A minibinder against a Vibrio chorismate--pyruvate lyase family protein

The starting design is a helical minibinder of 76 residues, set against a chorismate--pyruvate lyase family protein from Vibrio, possibly a single domain of it.

Target: MPDFVQMFDMTNWLNDYRALYQDIQWQSQFSLKDHCEGEIVWLQDSKSLSKKLETYCSQLSVDVLSNQLTTQDENSSSSKSSHWLREVLLLGDNSHWVYAQSQVEHHALEQPLIRQLMHDEKPLGLALFSTQQVMRDQLQIGQVTSDNQRLWARRSRLLVKDHSIWVSELFLPNAPLYHL

Starting design: NKMTKEEKKAEKIKKKLKKYIELTNKGKGDKEIKKEFSEKDIKDVPEEYKEMLRELADKSDPDAKIIAKNFLKLLN

Computed backbone of the complex, before any changes:
């Protein structure tokens, strides 16, 4: 009679990552000058970040954590204020490297391109787009402290067919960014 | 109560699964996990546990789902 399922009740990393995400301070709230310049340059590099991450591991993988309406789904109104939230975890050799969120207004999923982007296996904020139908702007750096370690985050806006998709990445403690 | 050889083997694997979960909750990967699991340990995982892992991998709880899916990859 194994208590095997109860062992998985000890899991808590997703709630911890969500809590850290909520506490991110964005660059208007702190000075970037006081931080390691190499890490900031790495975060602001124009190259595909997923391509950079692949150089640090044998296998880079993505797990979709959630892909659903936000808390307004219970109202069933399908109002224009409803948002679709996609959460993913990016893993290098199964190590947790990036917790990422993508968020868009629910009605924007009527656009086939947006529906395709929100159901892609890869994080949108890390992808290099080859089409002019997707534009990126408003790149910002953020930070949050976890167990006395300063973690980096970034966010940006993807403009697709008159809709904004907000993408964010929280770089977790085991990410290669912190071990350059 | 006195434990059989099979019960001692099962308890050893259970302790290693707890350590696996601890490492995964810290976001650790293959490097750290391989230090805790030998090829013998992987082979000693009962089929009953493999079945439970497959069921857990289909649940809606993403924490446990990912941990179970990644552990199943180690068994292959």
């Amino acid at each position: 009679m194994p208590d095997f399922v109860q062992m998985f009740d000890m899991t808590n990393w997703l709630n911890d990552y969500r809590a850290l995400y909520q506490d991110i301070q964005w660059q208007s709230q702190f000075s970037l000058k006081d931080h390691c310049e190499g890490e900031i340059v790495w975060l602001q590099d124009s190259k595909s970040l997923s391509k950079k991450l692949e150089t640090y591991c044998s296998q880079l993988s993505v797990d979709v954590l959630s892909n659903q309406l936000t808390t307004q789904d219970e109202n069933s109104s399908s109002s224009k204020s409803s948002h679709w939230l996609r959460e993913v975890l990016l893993l290098g050799d199964n190590s947790h490297w990036v917790y990422a969120q993508s968020q868009v207004e629910h009605h924007a999923l009527e656009q086939p391109l947006i529906r395709q982007l929100m159901h892609d296996e890869k994080p949108l904020g890390l992808a290099l787009f080859s089409t002019q139908q997707v534009m990126r702007d408003q790149l910002q750096i953020g930070q949050v402290t976890s167990d006395n370690q300063r973690l980096w985050a970034r966010r940006s806006r993807l403009l697709v067919k008159d809709h904004s998709i907000w993408v964010s990445e929280l770089f977790l403690p085991n990410a290669p960014l912190y071990h350059l | 109560n006195k434990m059989t050889k099979e019960e001692k083997k099962a308890e050893k694997i259970k302790k290693k699964l707890k350590k696996y979960i601890e490492l995964t909750n810290k976001g650790k990967g293959d490097k750290e996990i391989k230090k805790e699991f030998s090829e013998k340990d992987i082979k000693d995982v009962p089929e009953e546990y493999k079945e439970m892992l497959r069921e857990l991998a289909d649940k809606s709880d993403p924490d446990a789902k990912i941990i179970a899916k990644n552990f199943l990859k180690l068994l292959n």

Every structure and outcome here is a computed prediction, not an experimental measurement.

Binder helices 1, 4 and 5 gather around the target's hydrophobic Phe4, Met7 and Phe8, and helix 5 also reaches target Trp13 and Leu14. Nearby, binder residues 26 to 30 form hydrogen bonds, largely through their backbone, with target residues 93 to 96 and Asn174. This design is the current lead as the rounds begin.

1. What happens with K28E and N70R together? Binder Lys28 hydrogen-bonds to target Asn174, while Asn70 only grazes target Leu91 and Asn94. Result: predicted binding is about unchanged, and the current lead stays. Glu28 gives up its hydrogen bond and Arg70 forms one to the backbone of target Asn94, so gains and losses may cancel.

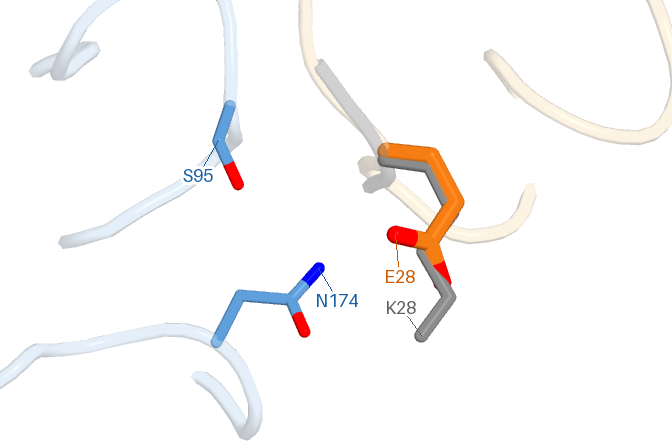
K28E is shown with the old side chain gray, the new one orange, and target Ser95 and Asn174 blue. Dashes in these pictures mark polar contacts in a single prediction; the discussion ignores those that don't recur across predictions.

2. How about D30I with A68K? Binder Asp30 rests against target Asp93 and Asn94 and hydrogen-bonds to both, despite sharing Asp93's charge; Ala68 skims target Phe8. Result: predicted affinity decreases sharply. The variant has no reliable placement on the target. Isoleucine cannot make side-chain hydrogen bonds, and lysine brings charge near an aromatic ring, so either could be responsible.

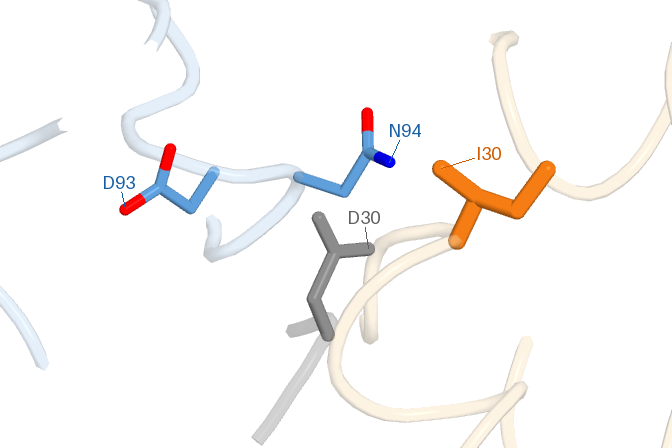
D30I is laid onto the earlier design's pose, beside target Asp93 and Asn94.

3. What does M52K do, given that binder Met52 in helix 4 lies against target Phe4? Result: the variant is predicted to bind more tightly and becomes the current lead. Lys52 keeps Phe4 and reaches target Met1, probably using its long hydrocarbon stem. In helix 1, binder Ile13 gains target Phe4, and binder Lys18 and Ile21 gain target Met10, although the salt bridge from binder Lys14 to target Asp3 is lost.

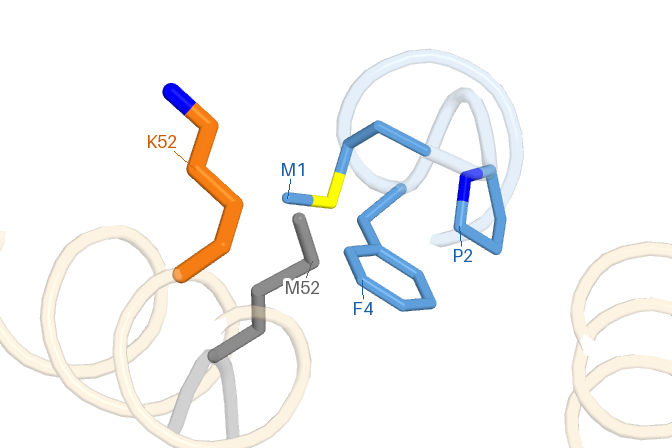
M52K appears with target Met1, Pro2 and Phe4.

4. Binder Thr24, in helix 1, only brushes target Trp13 and His96. What follows from T24F? Result: predicted binding is far weaker. No dependable pose emerges, so contacts cannot explain this, but there may be no room for a ring.

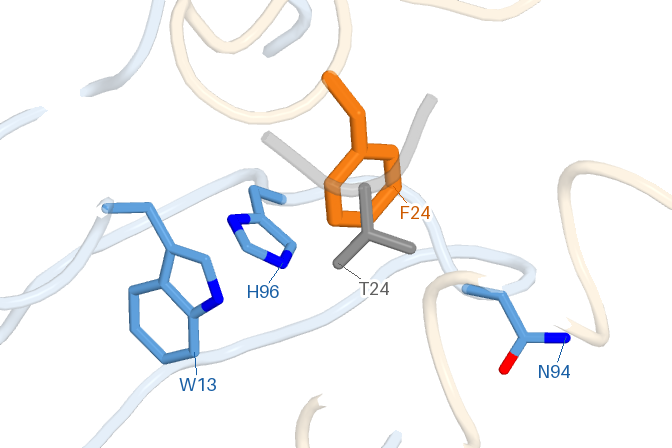
T24F is drawn with target Trp13, Asn94 and His96.

5. Binder Leu17, in helix 1, nestles among target Phe4, Met7 and Phe8. How does L17Y fare? Result: the mutation is computed to be unfavorable. Tyr17 keeps the same partners, while binder Ile13 loses target Phe4 and binder Ser60 gains target Phe8. The larger, more polar side chain may fit this hydrophobic patch less well.

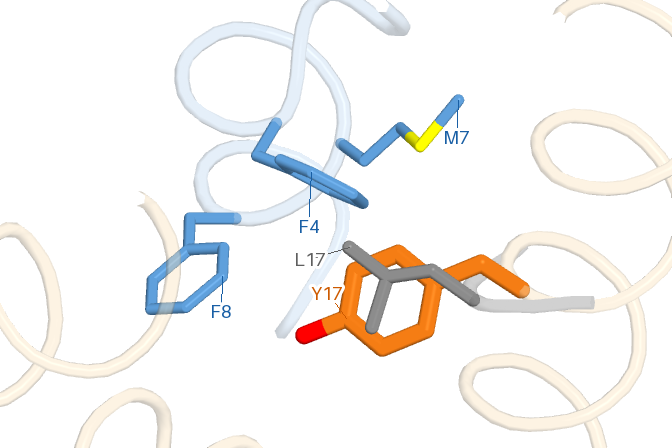
L17Y is shown with target Phe4, Met7 and Phe8.

6. And I13E, where binder Ile13 leans on target Phe4? Result: it is predicted to diminish binding. Glu13 makes no lasting contact with the target, plausibly because a carboxylate is a poor partner for a nonpolar ring.

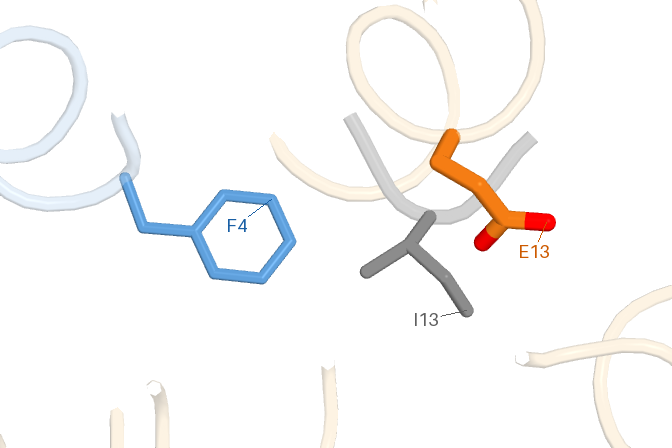
I13E appears beside target Phe4.

7. What comes of pairing I21V with G27D? Binder Ile21 touches target Met7 and Met10, and the backbone of binder Gly27, in a loop, hydrogen-bonds to target Ser95, His96 and Asn174. Result: predicted affinity decreases greatly. The binder's position becomes uncertain. Valine may leave a gap, or aspartate may distort a loop that relies on glycine; the pair cannot tell us which.

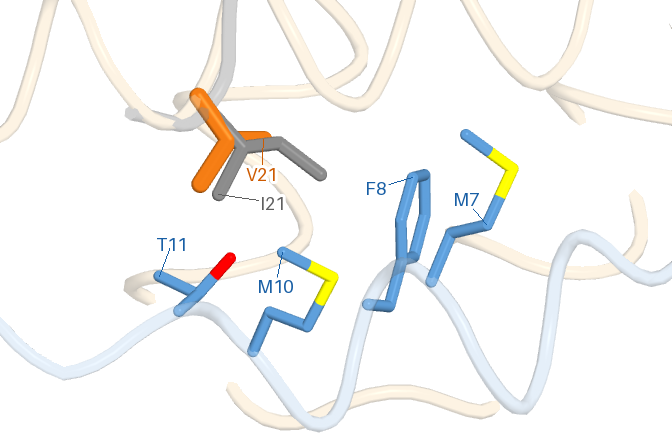
I21V is laid onto the earlier design's pose, with target Met7, Phe8, Met10 and Thr11.

8. What about D30R with D63A? Binder Asp30 engages target Asp93 and Asn94. Binder Asp63, in helix 5, touches target Thr11, Trp13 and Leu14 and hydrogen-bonds to the Leu14 backbone. Result: the pair is computed to be strongly unfavorable. No convincing complex forms. Arginine might seem a match for target Asp93, but any such attraction apparently cannot cover the combined cost.

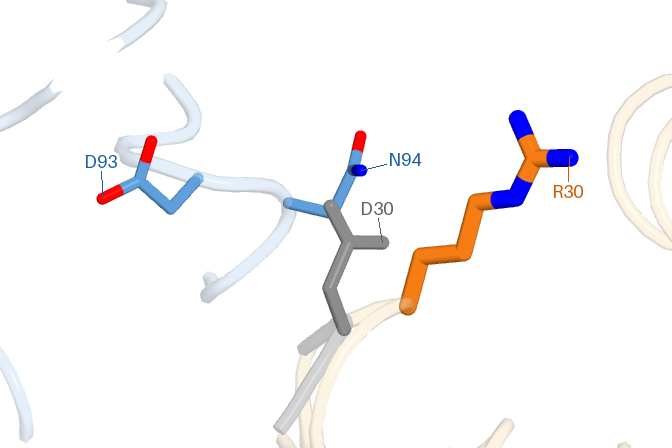
D30R is drawn with target Asp93 and Asn94.

9. Returning to binder Leu17, amid target Phe4, Met7 and Phe8, what does L17E do? Result: the variant is predicted to bind more weakly. Glu17 retains those neighbors, but contacts elsewhere lapse, including the hydrogen bond from binder Asn25 to target Asn12. As with tyrosine, polarity within this patch is a likely cost.

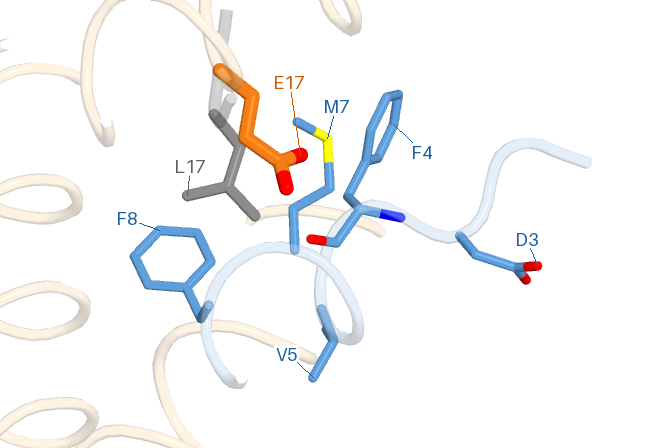
L17E appears with target Asp3, Phe4, Val5, Met7 and Phe8.

10. Binder Tyr49 covers target Met1, Pro2 and Phe4, and binder Ile66 meets target Trp13 and the target's own Asp63. What should we expect of Y49M with I66A? Result: predicted binding is much weaker. Met49 holds only Phe4, and Ala66 scarcely reaches its former partners. Lost packing at either site, or both, probably matters.

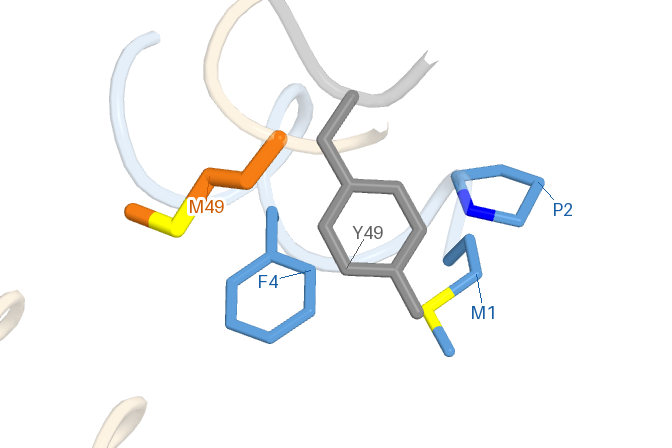
Y49M is shown with target Met1, Pro2 and Phe4.

11. Binder Ala57, in helix 4, has no persistent target contact. What is the effect of A57D? Result: predicted affinity decreases. Asp57 has none either, so direct contacts do not explain this. Packing shifts around target Phe4, Met7 and Met10, suggesting an indirect effect on the binder's helices.

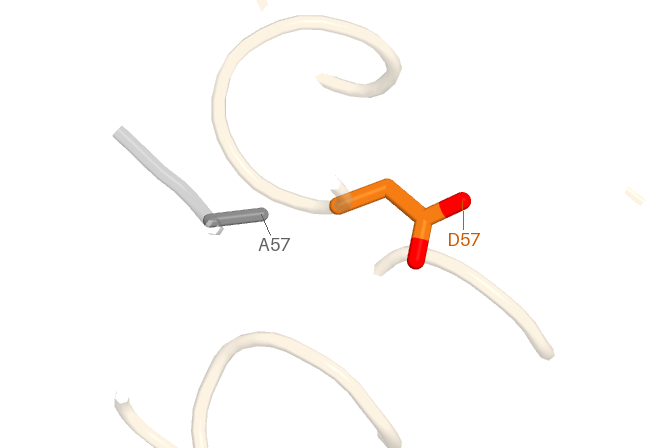
A57D is shown with no target residue close enough to draw.

12. How do K28S and A64N fare together? In the current lead, Lys28 merely skirts target Asn94, Ser95 and Asn174, while Ala64 sits against target Phe8. Result: they are predicted to diminish binding greatly. Ser28 stays peripheral, and Asn64 keeps Phe8 and adds a hydrogen bond to target Thr11. However, binder helix 1 loses contacts with target Phe4, Met10 and Asn12, perhaps because the interface shifts to accommodate the changes.

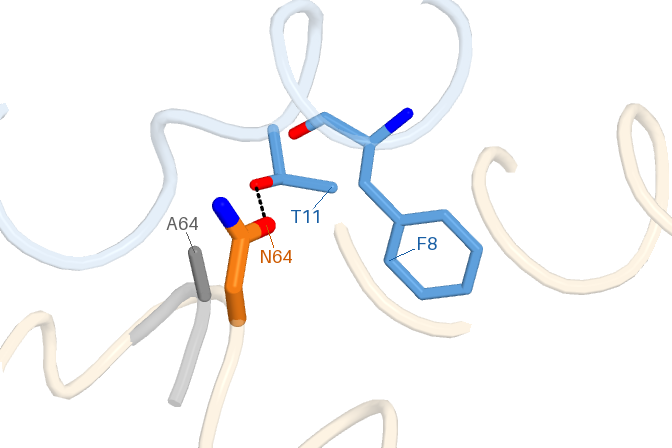
A64N appears with target Phe8 and Thr11.

13. What of E48V, where binder Glu48 in helix 4 touches target Met1? Result: predicted affinity is essentially the same, and the mutation is not kept. Val48 also touches Met1, suggesting a tolerant position.

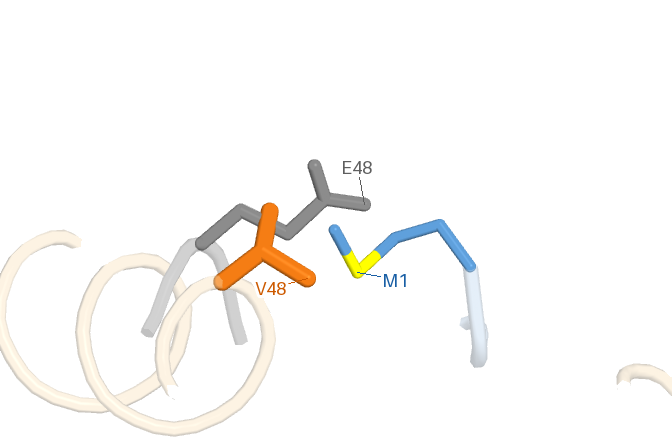
E48V is drawn beside target Met1.

14. With binder Ile13 on target Phe4, and binder Asp30 on target Asp93 and Asn94, what do I13L and D30R bring? Result: this variant is predicted to bind far more weakly. Its pose is unresolved, as with every pair that replaces Asp30. That casts suspicion on losing the aspartate, though the change is never isolated.

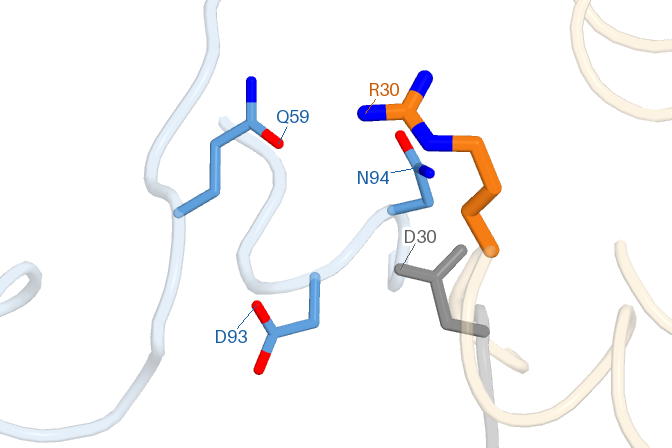
D30R is laid onto the earlier design's pose, with target Gln59, Asp93 and Asn94.

15. The backbone of binder Lys26 hydrogen-bonds to target Asn174, and binder Pro62 in helix 5 rests on target Leu14 and Leu65. What happens with K26S and P62A? Result: the combination is computed to be highly unfavorable. Ser26 preserves the backbone bond, but Ala62 loses Leu14, and binder helix 1 loses packing against target Phe4 and Met10. These losses may outweigh a restored salt bridge to target Asp3.

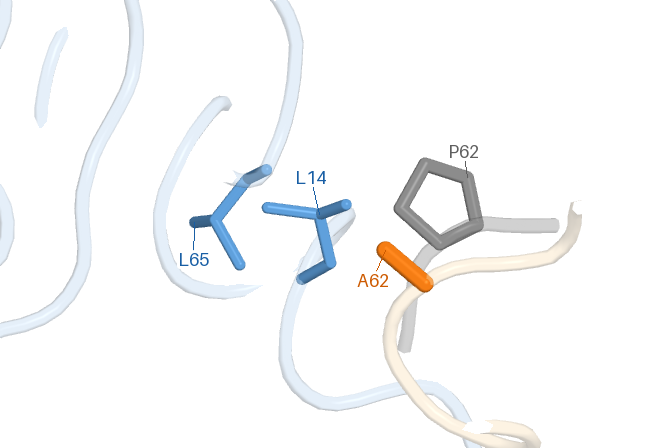
P62A appears with target Leu14 and Leu65.

16. What do D63K and N70F do in helix 5? Binder Asp63 contacts target Thr11, Trp13 and Leu14, while binder Asn70 has no regular target partner. Result: the pair is predicted to boost binding greatly, and the variant becomes the current lead. Lys63 only grazes the target, but Phe70 settles against target Trp13, Asp63 and Leu89. Binder Phe71 gains target Met7 and Phe8, and binder Ile66 gains target Leu65. Broader hydrophobic packing is the likely reason, though neither mutation can be credited alone.

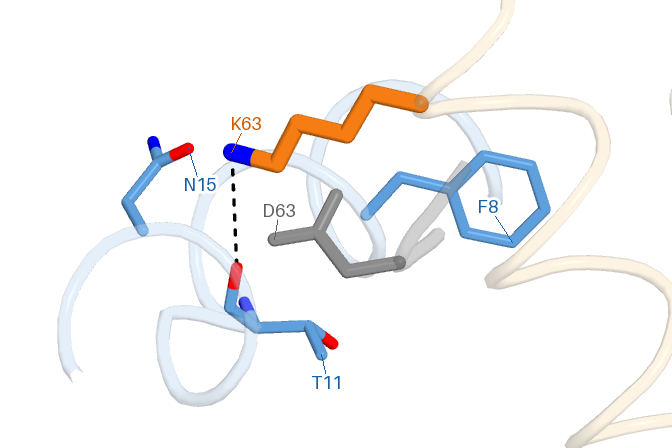
D63K is shown with the old binder laid onto the new pose, near target Phe8, Thr11 and Asn15.

The best design overall carries M52K, D63K and N70F. It is predicted to bind far more tightly than the start, with a confidently modelled interface.

Final design: NKMTKEEKKAEKIKKKLKKYIELTNKGKGDKEIKKEFSEKDIKDVPEEYKEKLRELADKSDPKAKIIAKFFLKLLN

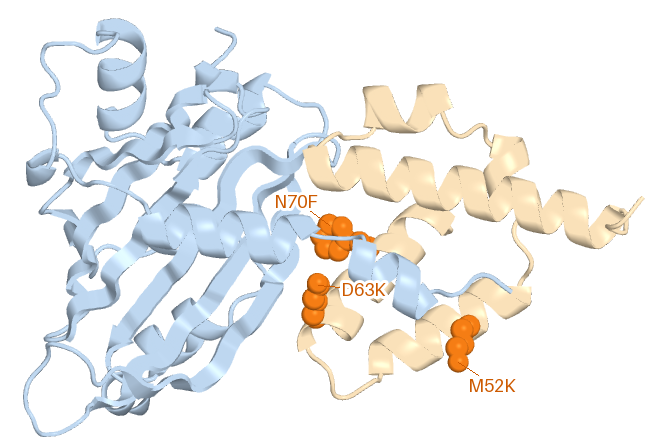
The whole final complex shows the target in pale blue and the binder in pale orange, with side chains that differ from the start as orange spheres.

So what does this target want? The predictions favor nonpolar cover for target Phe4, Met7, Phe8 and Met10, supplied by binder Leu17, Ile21, Leu53, Leu56, Ile67 and Phe71, with small alanines at 64 and 68. They favor the ring of binder Tyr49 and the long Lys52 at the target's N-terminus, and hydrophobic Ile66 and Phe70 against target Trp13, accompanied by binder Lys63. On the polar side, they favor keeping the hydrogen bonds of binder Asn25, Gly27 and Asp30.

The predictions argue against acidic residues at binder positions 13, 17 and 57, and against aromatic rings at 17 and 24. Less certainly, since the evidence comes from paired mutations, they also discourage replacing binder Gly27 or Asp30, enlarging Ala64 or Ala68, and trimming Ile21, Tyr49, Pro62 or Ile66.